# Designing a minibinder for a DM13 domain-containing protein

The target is a DM13 domain-containing protein from Alphaproteobacteria, and the sequence shown may be only one domain of it. The binder is a helical miniprotein of 73 residues.

Target sequence: MAKKLSAALVTTAAIFLASSLTTANAGPITGNNGHKASGTARLSGSSVKLGSDFRFDGGPDVYVAVRKKGQKVKLISKLKTNSGAQSYKLPTGSKKKDVDQILLWCKRYNVPLGSASPN

Starting binder: SEIEEFLREMRRDLRGFPAMLAIVEEFVRSLGEPERERFARDLAFHRAQFRELAEEGEEPVRRFVRRIKRALR

The site on the target includes loops carrying Asn33, Gly34 and His35, Gly59 and Pro60, and Arg108 and Tyr109, together with the strand residues Cys106, Asn110, Val111 and Leu113. The binder faces it mainly with helices 4 and 5.

All structures and shifts in binding described here come from computation, and none has been checked by experiment. Each design is made from, and compared with, the best one so far, called the parent sequence.

## Helix 4 and the target's Asn33 loop

Q: The binder's Gln49, on helix 4, only grazes the target's Asn33 and His35. What comes of mutating Gln49 to Val?

A: Predicted affinity is much higher, and Val49 enters the parent sequence. Valine rests against the target's Asn33. A compact nonpolar side chain probably fits beside this loop better than a long, flexible, polar one.

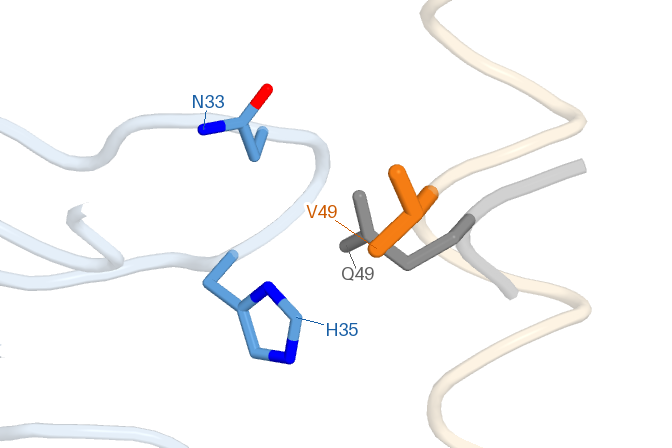
Gln49 to Val beside the target's Asn33 and His35, with the old side chain gray, the new one orange and target residues blue. Dashes in these pictures mark polar contacts in a single prediction; the text follows the consensus of the predictions, so the two can differ.

Q: Farther along the helix, the binder's Glu56 makes no lasting contact with the target. What does Glu56 to Gln do?

A: It is predicted to impair binding severely, so Glu56 stays. The binder can no longer be placed reliably on the target. The mutation removes a negative charge, but the contacts do not explain the loss.

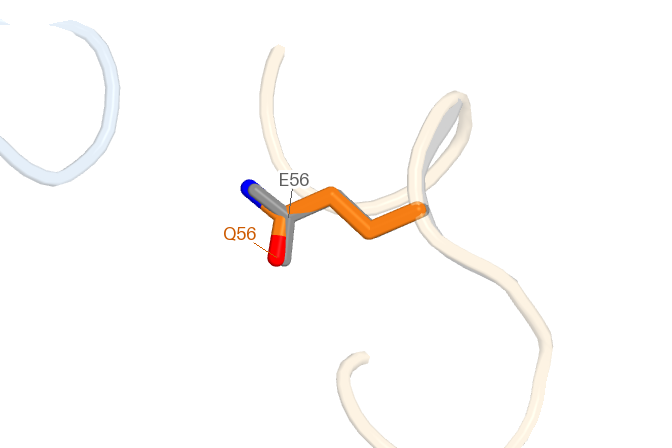
Glu56 to Gln, overlaid on the parent's pose, with no target residue near enough to draw.

Q: The binder's Val49 lies against the target's Asn33. How does Val49 to Leu, which adds one carbon, fare?

A: Predicted affinity is far lower, and valine is kept. Leucine still meets Asn33, so touching that residue is not enough. Its longer reach and different branching may suit the space poorly.

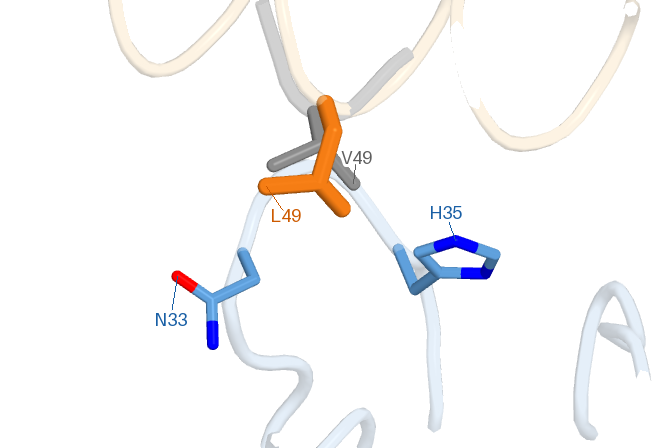
Val49 to Leu, with the target's Asn33 and His35.

Q: One turn away, the binder's Leu53 just brushes the target's Asn33. What about Leu53 to Phe?

A: This mutation is predicted to impair binding greatly and is dropped. No dependable bound arrangement emerges. The rigid ring may crowd the loop or disturb the binder's own packing.

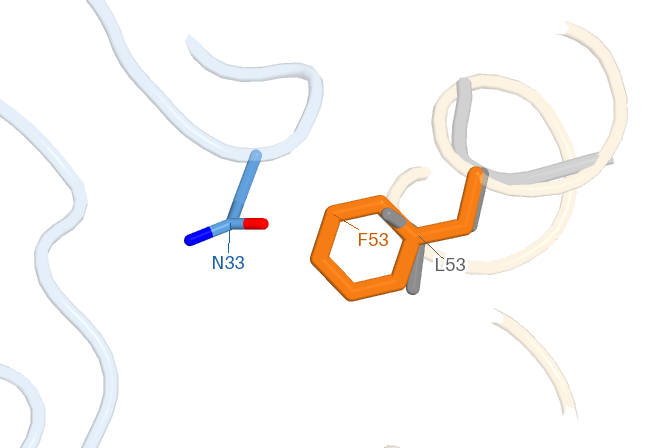
Leu53 to Phe, overlaid on the parent's pose, near the target's Asn33.

Q: Val49 to Thr keeps the shape of the binder side chain touching the target's Asn33, but replaces a methyl with a hydroxyl. What follows?

A: Much lower predicted affinity follows, and Val49 stays. Threonine forms a hydrogen bond to the target's His35, and neighboring contacts shift. The binder's Phe45 and Leu53 gain contact with the target's Gly59 and Asn33, respectively. The binder's Glu52 gains a salt bridge to the target's Lys36 but loses its contact with Asn33 and its hydrogen bond to the Gly34 backbone. New polar contacts evidently need not help. Taken with glutamine and leucine, this suggests that position 49 needs to be both compact and nonpolar.

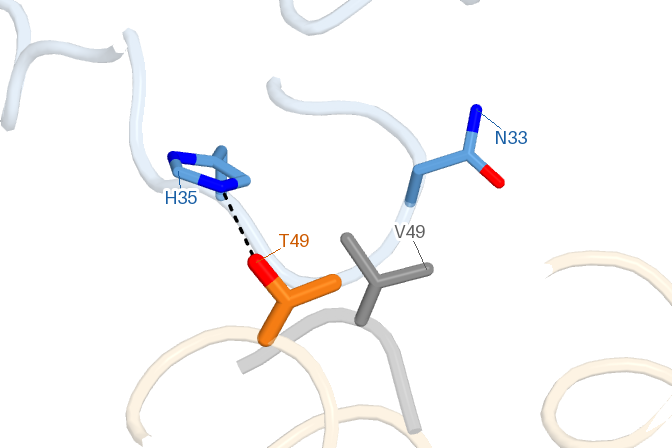
Val49 to Thr beside the target's Asn33 and His35.

## Around the target's Tyr109 and Pro60

Q: On helix 5, the binder's Ile68 sits against the target's Tyr109. What is the effect of Ile68 to Leu, its isomer?

A: Predicted affinity is lower, so isoleucine remains. Leucine still touches Tyr109, while the binder's Arg41 loses its packing against the target's Arg108. Branching next to the backbone may give the better fit here.

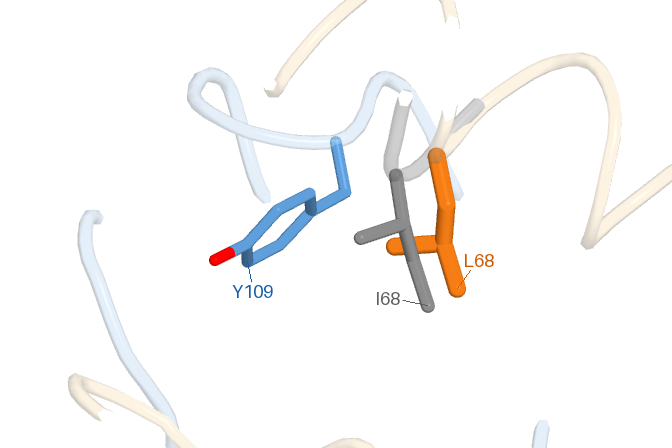
Ile68 to Leu against the target's Tyr109.

Q: The binder's Phe45, on helix 4, nestles among the target's His35, Pro60, Cys106, Tyr109 and Leu113. What happens with Phe45 to Ala?

A: The mutation is predicted to impair binding sharply and is discarded. The modelled complex becomes uncertain. The ring links several segments of the target, and a methyl group presumably leaves that largely nonpolar space empty.

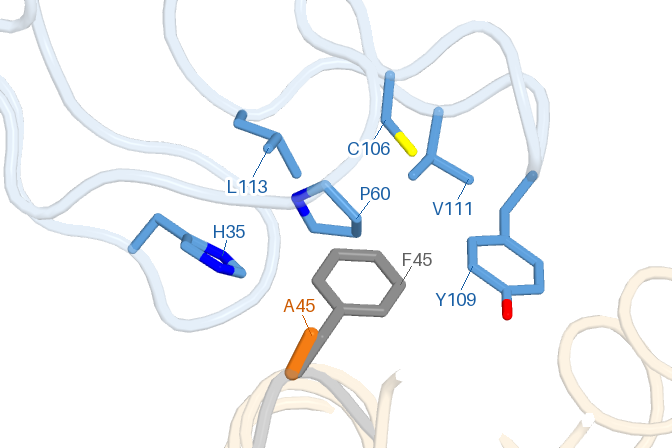
Phe45 to Ala, overlaid on the parent's pose, among the target's His35, Pro60, Cys106, Tyr109, Val111 and Leu113.

Q: The binder's Val49 touches the target's Asn33, and its Ala71 touches the target's Arg108 and Tyr109. What do Val49 to Gln and Ala71 to Met do together?

A: They give far lower predicted affinity, and neither is kept. The binder finds no convincing placement. Glutamine has already fared much worse than valine at position 49, so methionine's share of the loss is unclear.

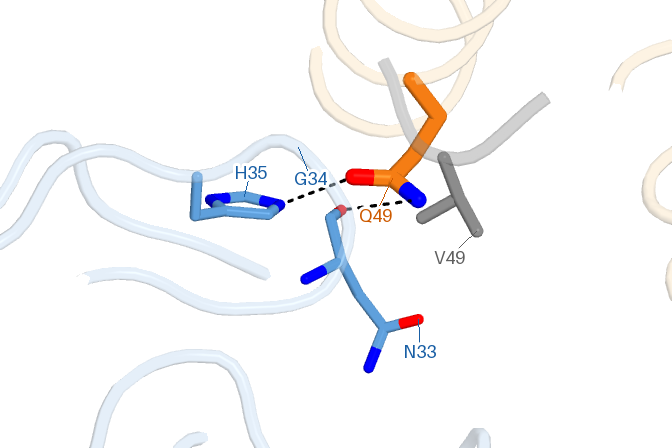
Val49 to Gln, with the target's Asn33, Gly34 and His35.

Q: The binder's His46, on helix 4, leans on the target's Tyr109 and forms a hydrogen bond to it. How does His46 to Arg compare?

A: Arginine is predicted to impair binding strongly, so histidine stays. There is no trustworthy complex to inspect. A long, positively charged side chain may be a poor substitute for a compact ring, particularly with the target's Arg108 nearby.

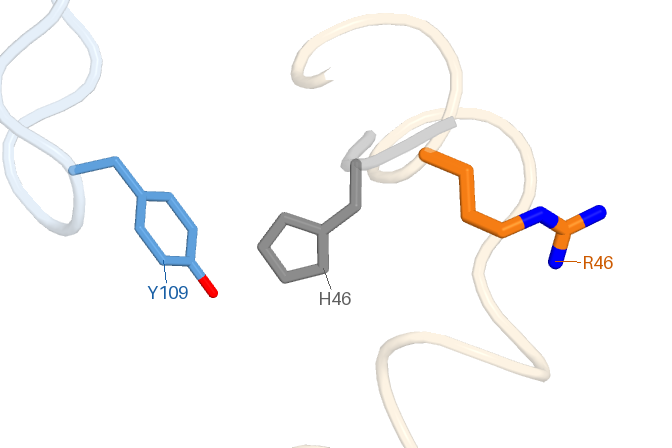
His46 to Arg, overlaid on the parent's pose, beside the target's Tyr109.

Q: The binder's Arg41, on helix 3, touches the like-charged Arg108 of the target, while its Phe45 occupies the patch around the target's Pro60. What results from Arg41 to Trp with Phe45 to Asn?

A: Predicted affinity is much lower, and the parent sequence stands. The binder's position is left unresolved. A small polar amide in place of Phe45 is a likely cause, given the alanine result, but tryptophan's effect cannot be separated out.

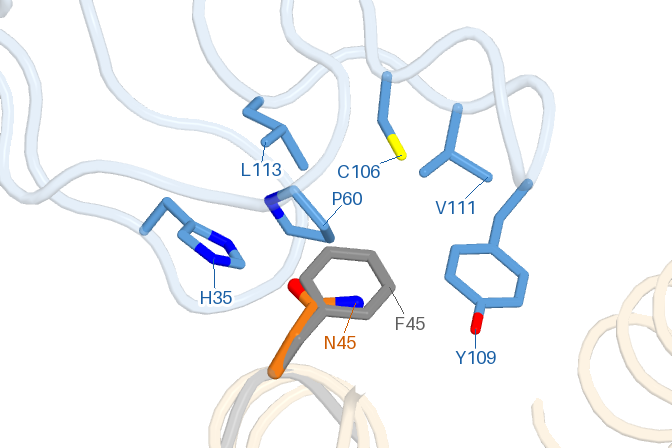
Phe45 to Asn, overlaid on the parent's pose, among the target's His35, Pro60, Cys106, Tyr109, Val111 and Leu113.

Q: On helix 5, the binder's Phe64 only skims the target's Tyr109. The binder's Arg67 touches the target's Asn110 and Val111 and hydrogen-bonds to the Asn110 backbone. What about Phe64 to Tyr with Arg67 to Asn?

A: The pair is predicted to improve binding, and both mutations join the parent sequence. Tyr64 lies against the target's Tyr109 and Val111, while Asn67 touches Tyr109 and hydrogen-bonds to its backbone. Elsewhere, the binder's His46 loses its hydrogen bond to Tyr109, and its Arg41 no longer rests on Arg108. Enclosing Tyr109 more fully may outweigh those losses, though neither mutation can be credited alone.

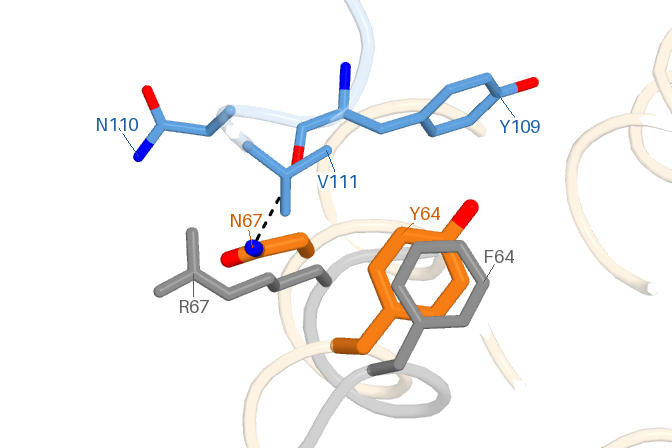
Phe64 to Tyr and Arg67 to Asn, with the target's Tyr109, Asn110 and Val111.

## Between the target's Gly34 and Tyr109

Q: The binder's Ala48, on helix 4, rests on the target's Gly34. What does Ala48 to Thr do?

A: Predicted affinity is higher, and Thr48 is carried forward. It still contacts Gly34, while the binder's Glu52 loses its hydrogen bond to that residue's backbone. Threonine may cover the glycine more fully, but the contacts offer no clear explanation.

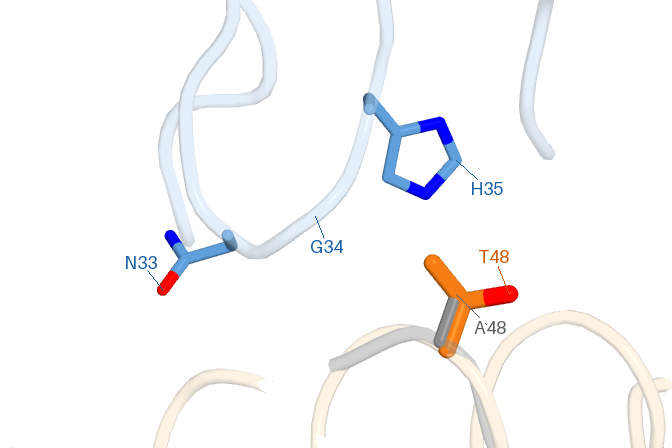
Ala48 to Thr beside the target's Asn33, Gly34 and His35.

Q: The binder's Ile68 still touches the target's Tyr109. What comes of Ile68 to Val, one carbon smaller?

A: Predicted affinity is about the same, and the parent sequence keeps isoleucine. Valine also reaches Tyr109. Both branch next to the backbone, unlike leucine, so shape may matter more than size here, although leucine was tried in an earlier parent.

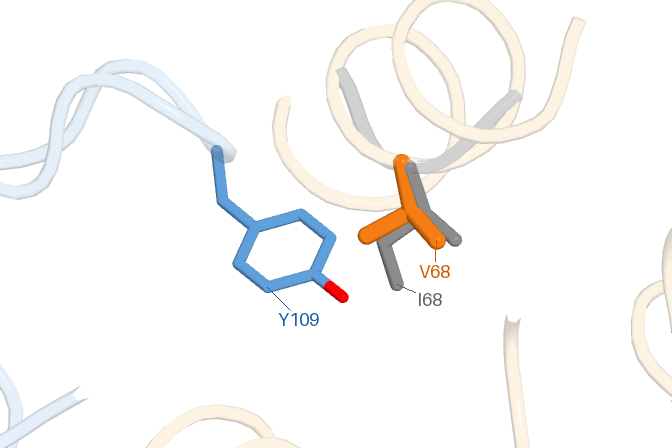
Ile68 to Val against the target's Tyr109.

Q: The binder's Phe45 contacts the target's His35, Pro60, Cys106, Tyr109 and Leu113, and its Thr48 contacts the target's Gly34. How does Phe45 to Val with Thr48 to Ser fare?

A: Together they are predicted to impair binding, and neither is adopted. Val45 reaches only Pro60 and Tyr109, while Ser48 stays on Gly34. The binder's Asn67 also loses a hydrogen bond that it makes to the target's Asn110 backbone in the parent. Reduced coverage at position 45 is a plausible cause, though serine may contribute.

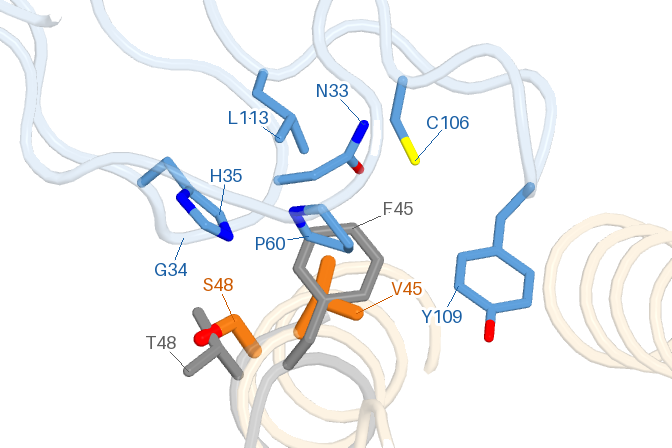
Phe45 to Val and Thr48 to Ser, with target residues including Gly34, His35, Pro60, Cys106, Tyr109 and Leu113.

## Along helices 4 and 5

Q: Near the end of helix 5, the binder's Ala71 meets the target's Arg108 and Tyr109. What is the effect of Ala71 to Leu?

A: This design has lower predicted affinity, so alanine stays. Leucine keeps Tyr109 but loses Arg108. The binder's Tyr64 and Asn67 also stop packing against Tyr109, which suggests that the added bulk nudges helix 5 out of place.

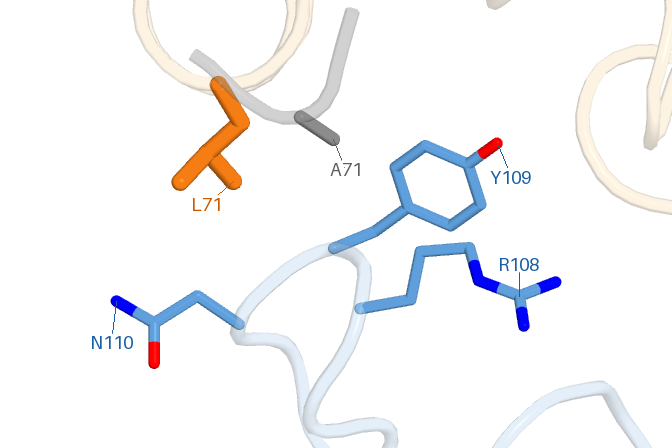
Ala71 to Leu, with the target's Arg108, Tyr109 and Asn110.

Q: The binder's Ala44, early in helix 4, has no persistent contact with the target. What happens with Ala44 to Pro?

A: Predicted binding is essentially unchanged, and alanine is retained. Proline makes no lasting contact either. It often breaks helices, but tends to be tolerated in their first turn, which may explain this result.

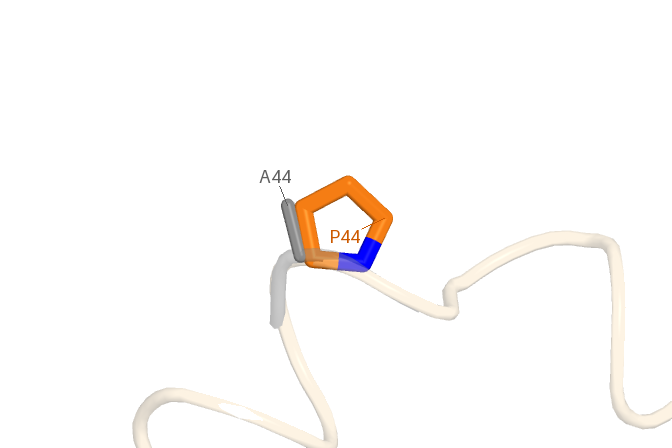
Ala44 to Pro, with no target residue close enough to show.

Q: The binder's Arg70, on helix 5, has no regular partner on the target. What does the charge reversal Arg70 to Glu do?

A: It leaves predicted affinity roughly level, and Arg70 stays. Glutamate finds no steady partner either, so this position probably points away from the interface.

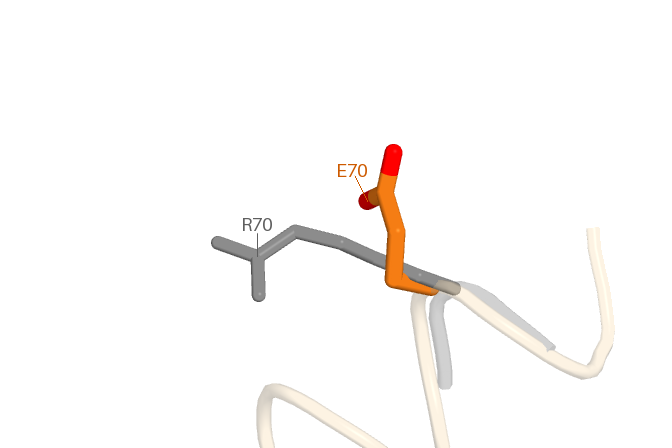
Arg70 to Glu, with no target residue within drawing range.

Q: The binder's Leu53 lightly touches the target's Asn33, and its Tyr64 lies on the target's Tyr109 and Val111. What follows from Leu53 to Ala with Tyr64 to Trp?

A: The combination is predicted to impair binding greatly and is set aside. Neither new residue holds a contact with the target. The binder's Asn67 loses its packing against the target's Tyr109 and its hydrogen bonds to the Tyr109 and Asn110 backbone. Tryptophan may be too bulky for helix 5 to sit properly, but the loss of Leu53 could matter too.

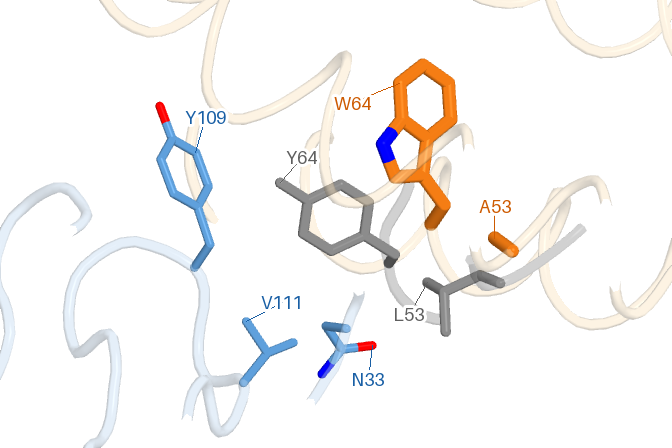
Leu53 to Ala and Tyr64 to Trp, with the target's Asn33, Tyr109 and Val111.

Q: With the binder's Tyr64 resting against the target's Tyr109 and Val111, how does Tyr64 to Glu compare?

A: Predicted affinity is far lower, and tyrosine is kept. No well-defined complex results. Glutamate removes the aromatic surface and brings a charge to a largely nonpolar patch, where shedding its water would probably be costly.

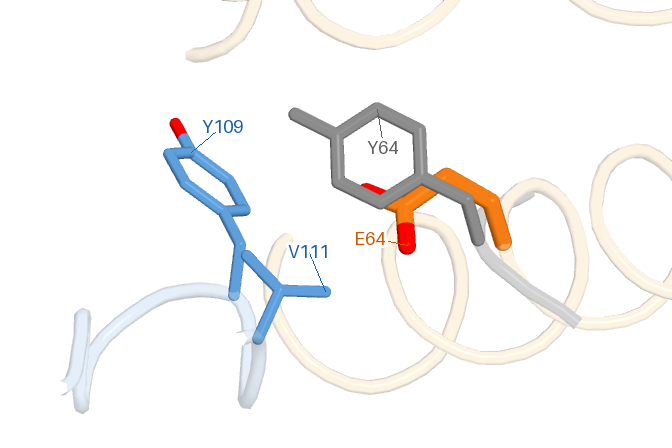
Tyr64 to Glu, overlaid on the parent's pose, beside the target's Tyr109 and Val111.

## The whole interface

The best design carries Ala48 to Thr, Gln49 to Val, Phe64 to Tyr and Arg67 to Asn. Its predicted affinity is much higher than that of the starting binder, and its interface is modelled with confidence.

Final binder: SEIEEFLREMRRDLRGFPAMLAIVEEFVRSLGEPERERFARDLAFHRTVFRELAEEGEEPVRRYVRNIKRALR

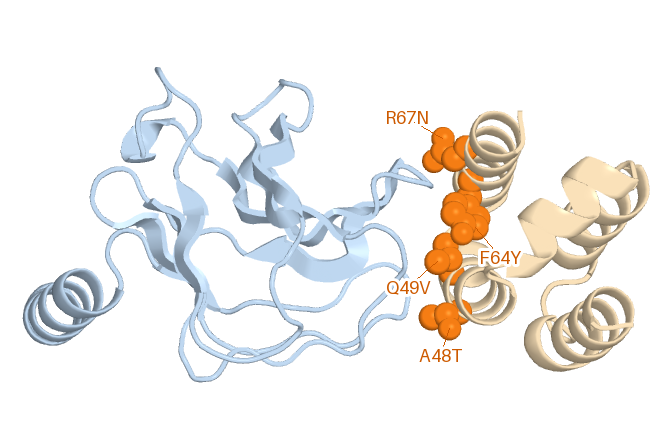
The whole final complex, with the target pale blue, the binder pale orange and the side chains that differ from the start as orange spheres.

The predictions favor a binder that surrounds the target's Tyr109. A large nonpolar ring at binder position 45 reaches it along with the target's His35, Pro60, Cys106 and Leu113. Around it, the favored binder residues are histidine at 46, tyrosine at 64 paired with asparagine at 67, isoleucine or valine at 68, and a small alanine at 71. The binder's Asp42 adds a salt bridge to the target's Arg108 and a hydrogen bond to Tyr109, though no mutation tests its importance.

Along the target's Asn33 and Gly34, the predictions favor threonine at binder position 48 and a compact, nonpolar valine at 49, with the binder's Glu52 also in contact. They support leaving the binder's Leu53 and Glu56 alone, despite little or no direct contact, whereas proline at 44 and glutamate at 70 are tolerated.

In the binder, the predictions argue against shrinking residue 45, placing arginine at 46, making 49 longer or polar, putting a negative charge at 64, using leucine at 68 or adding bulk at 53 or 71. Across this site, they appear to reward side chains whose size and shape match the space available.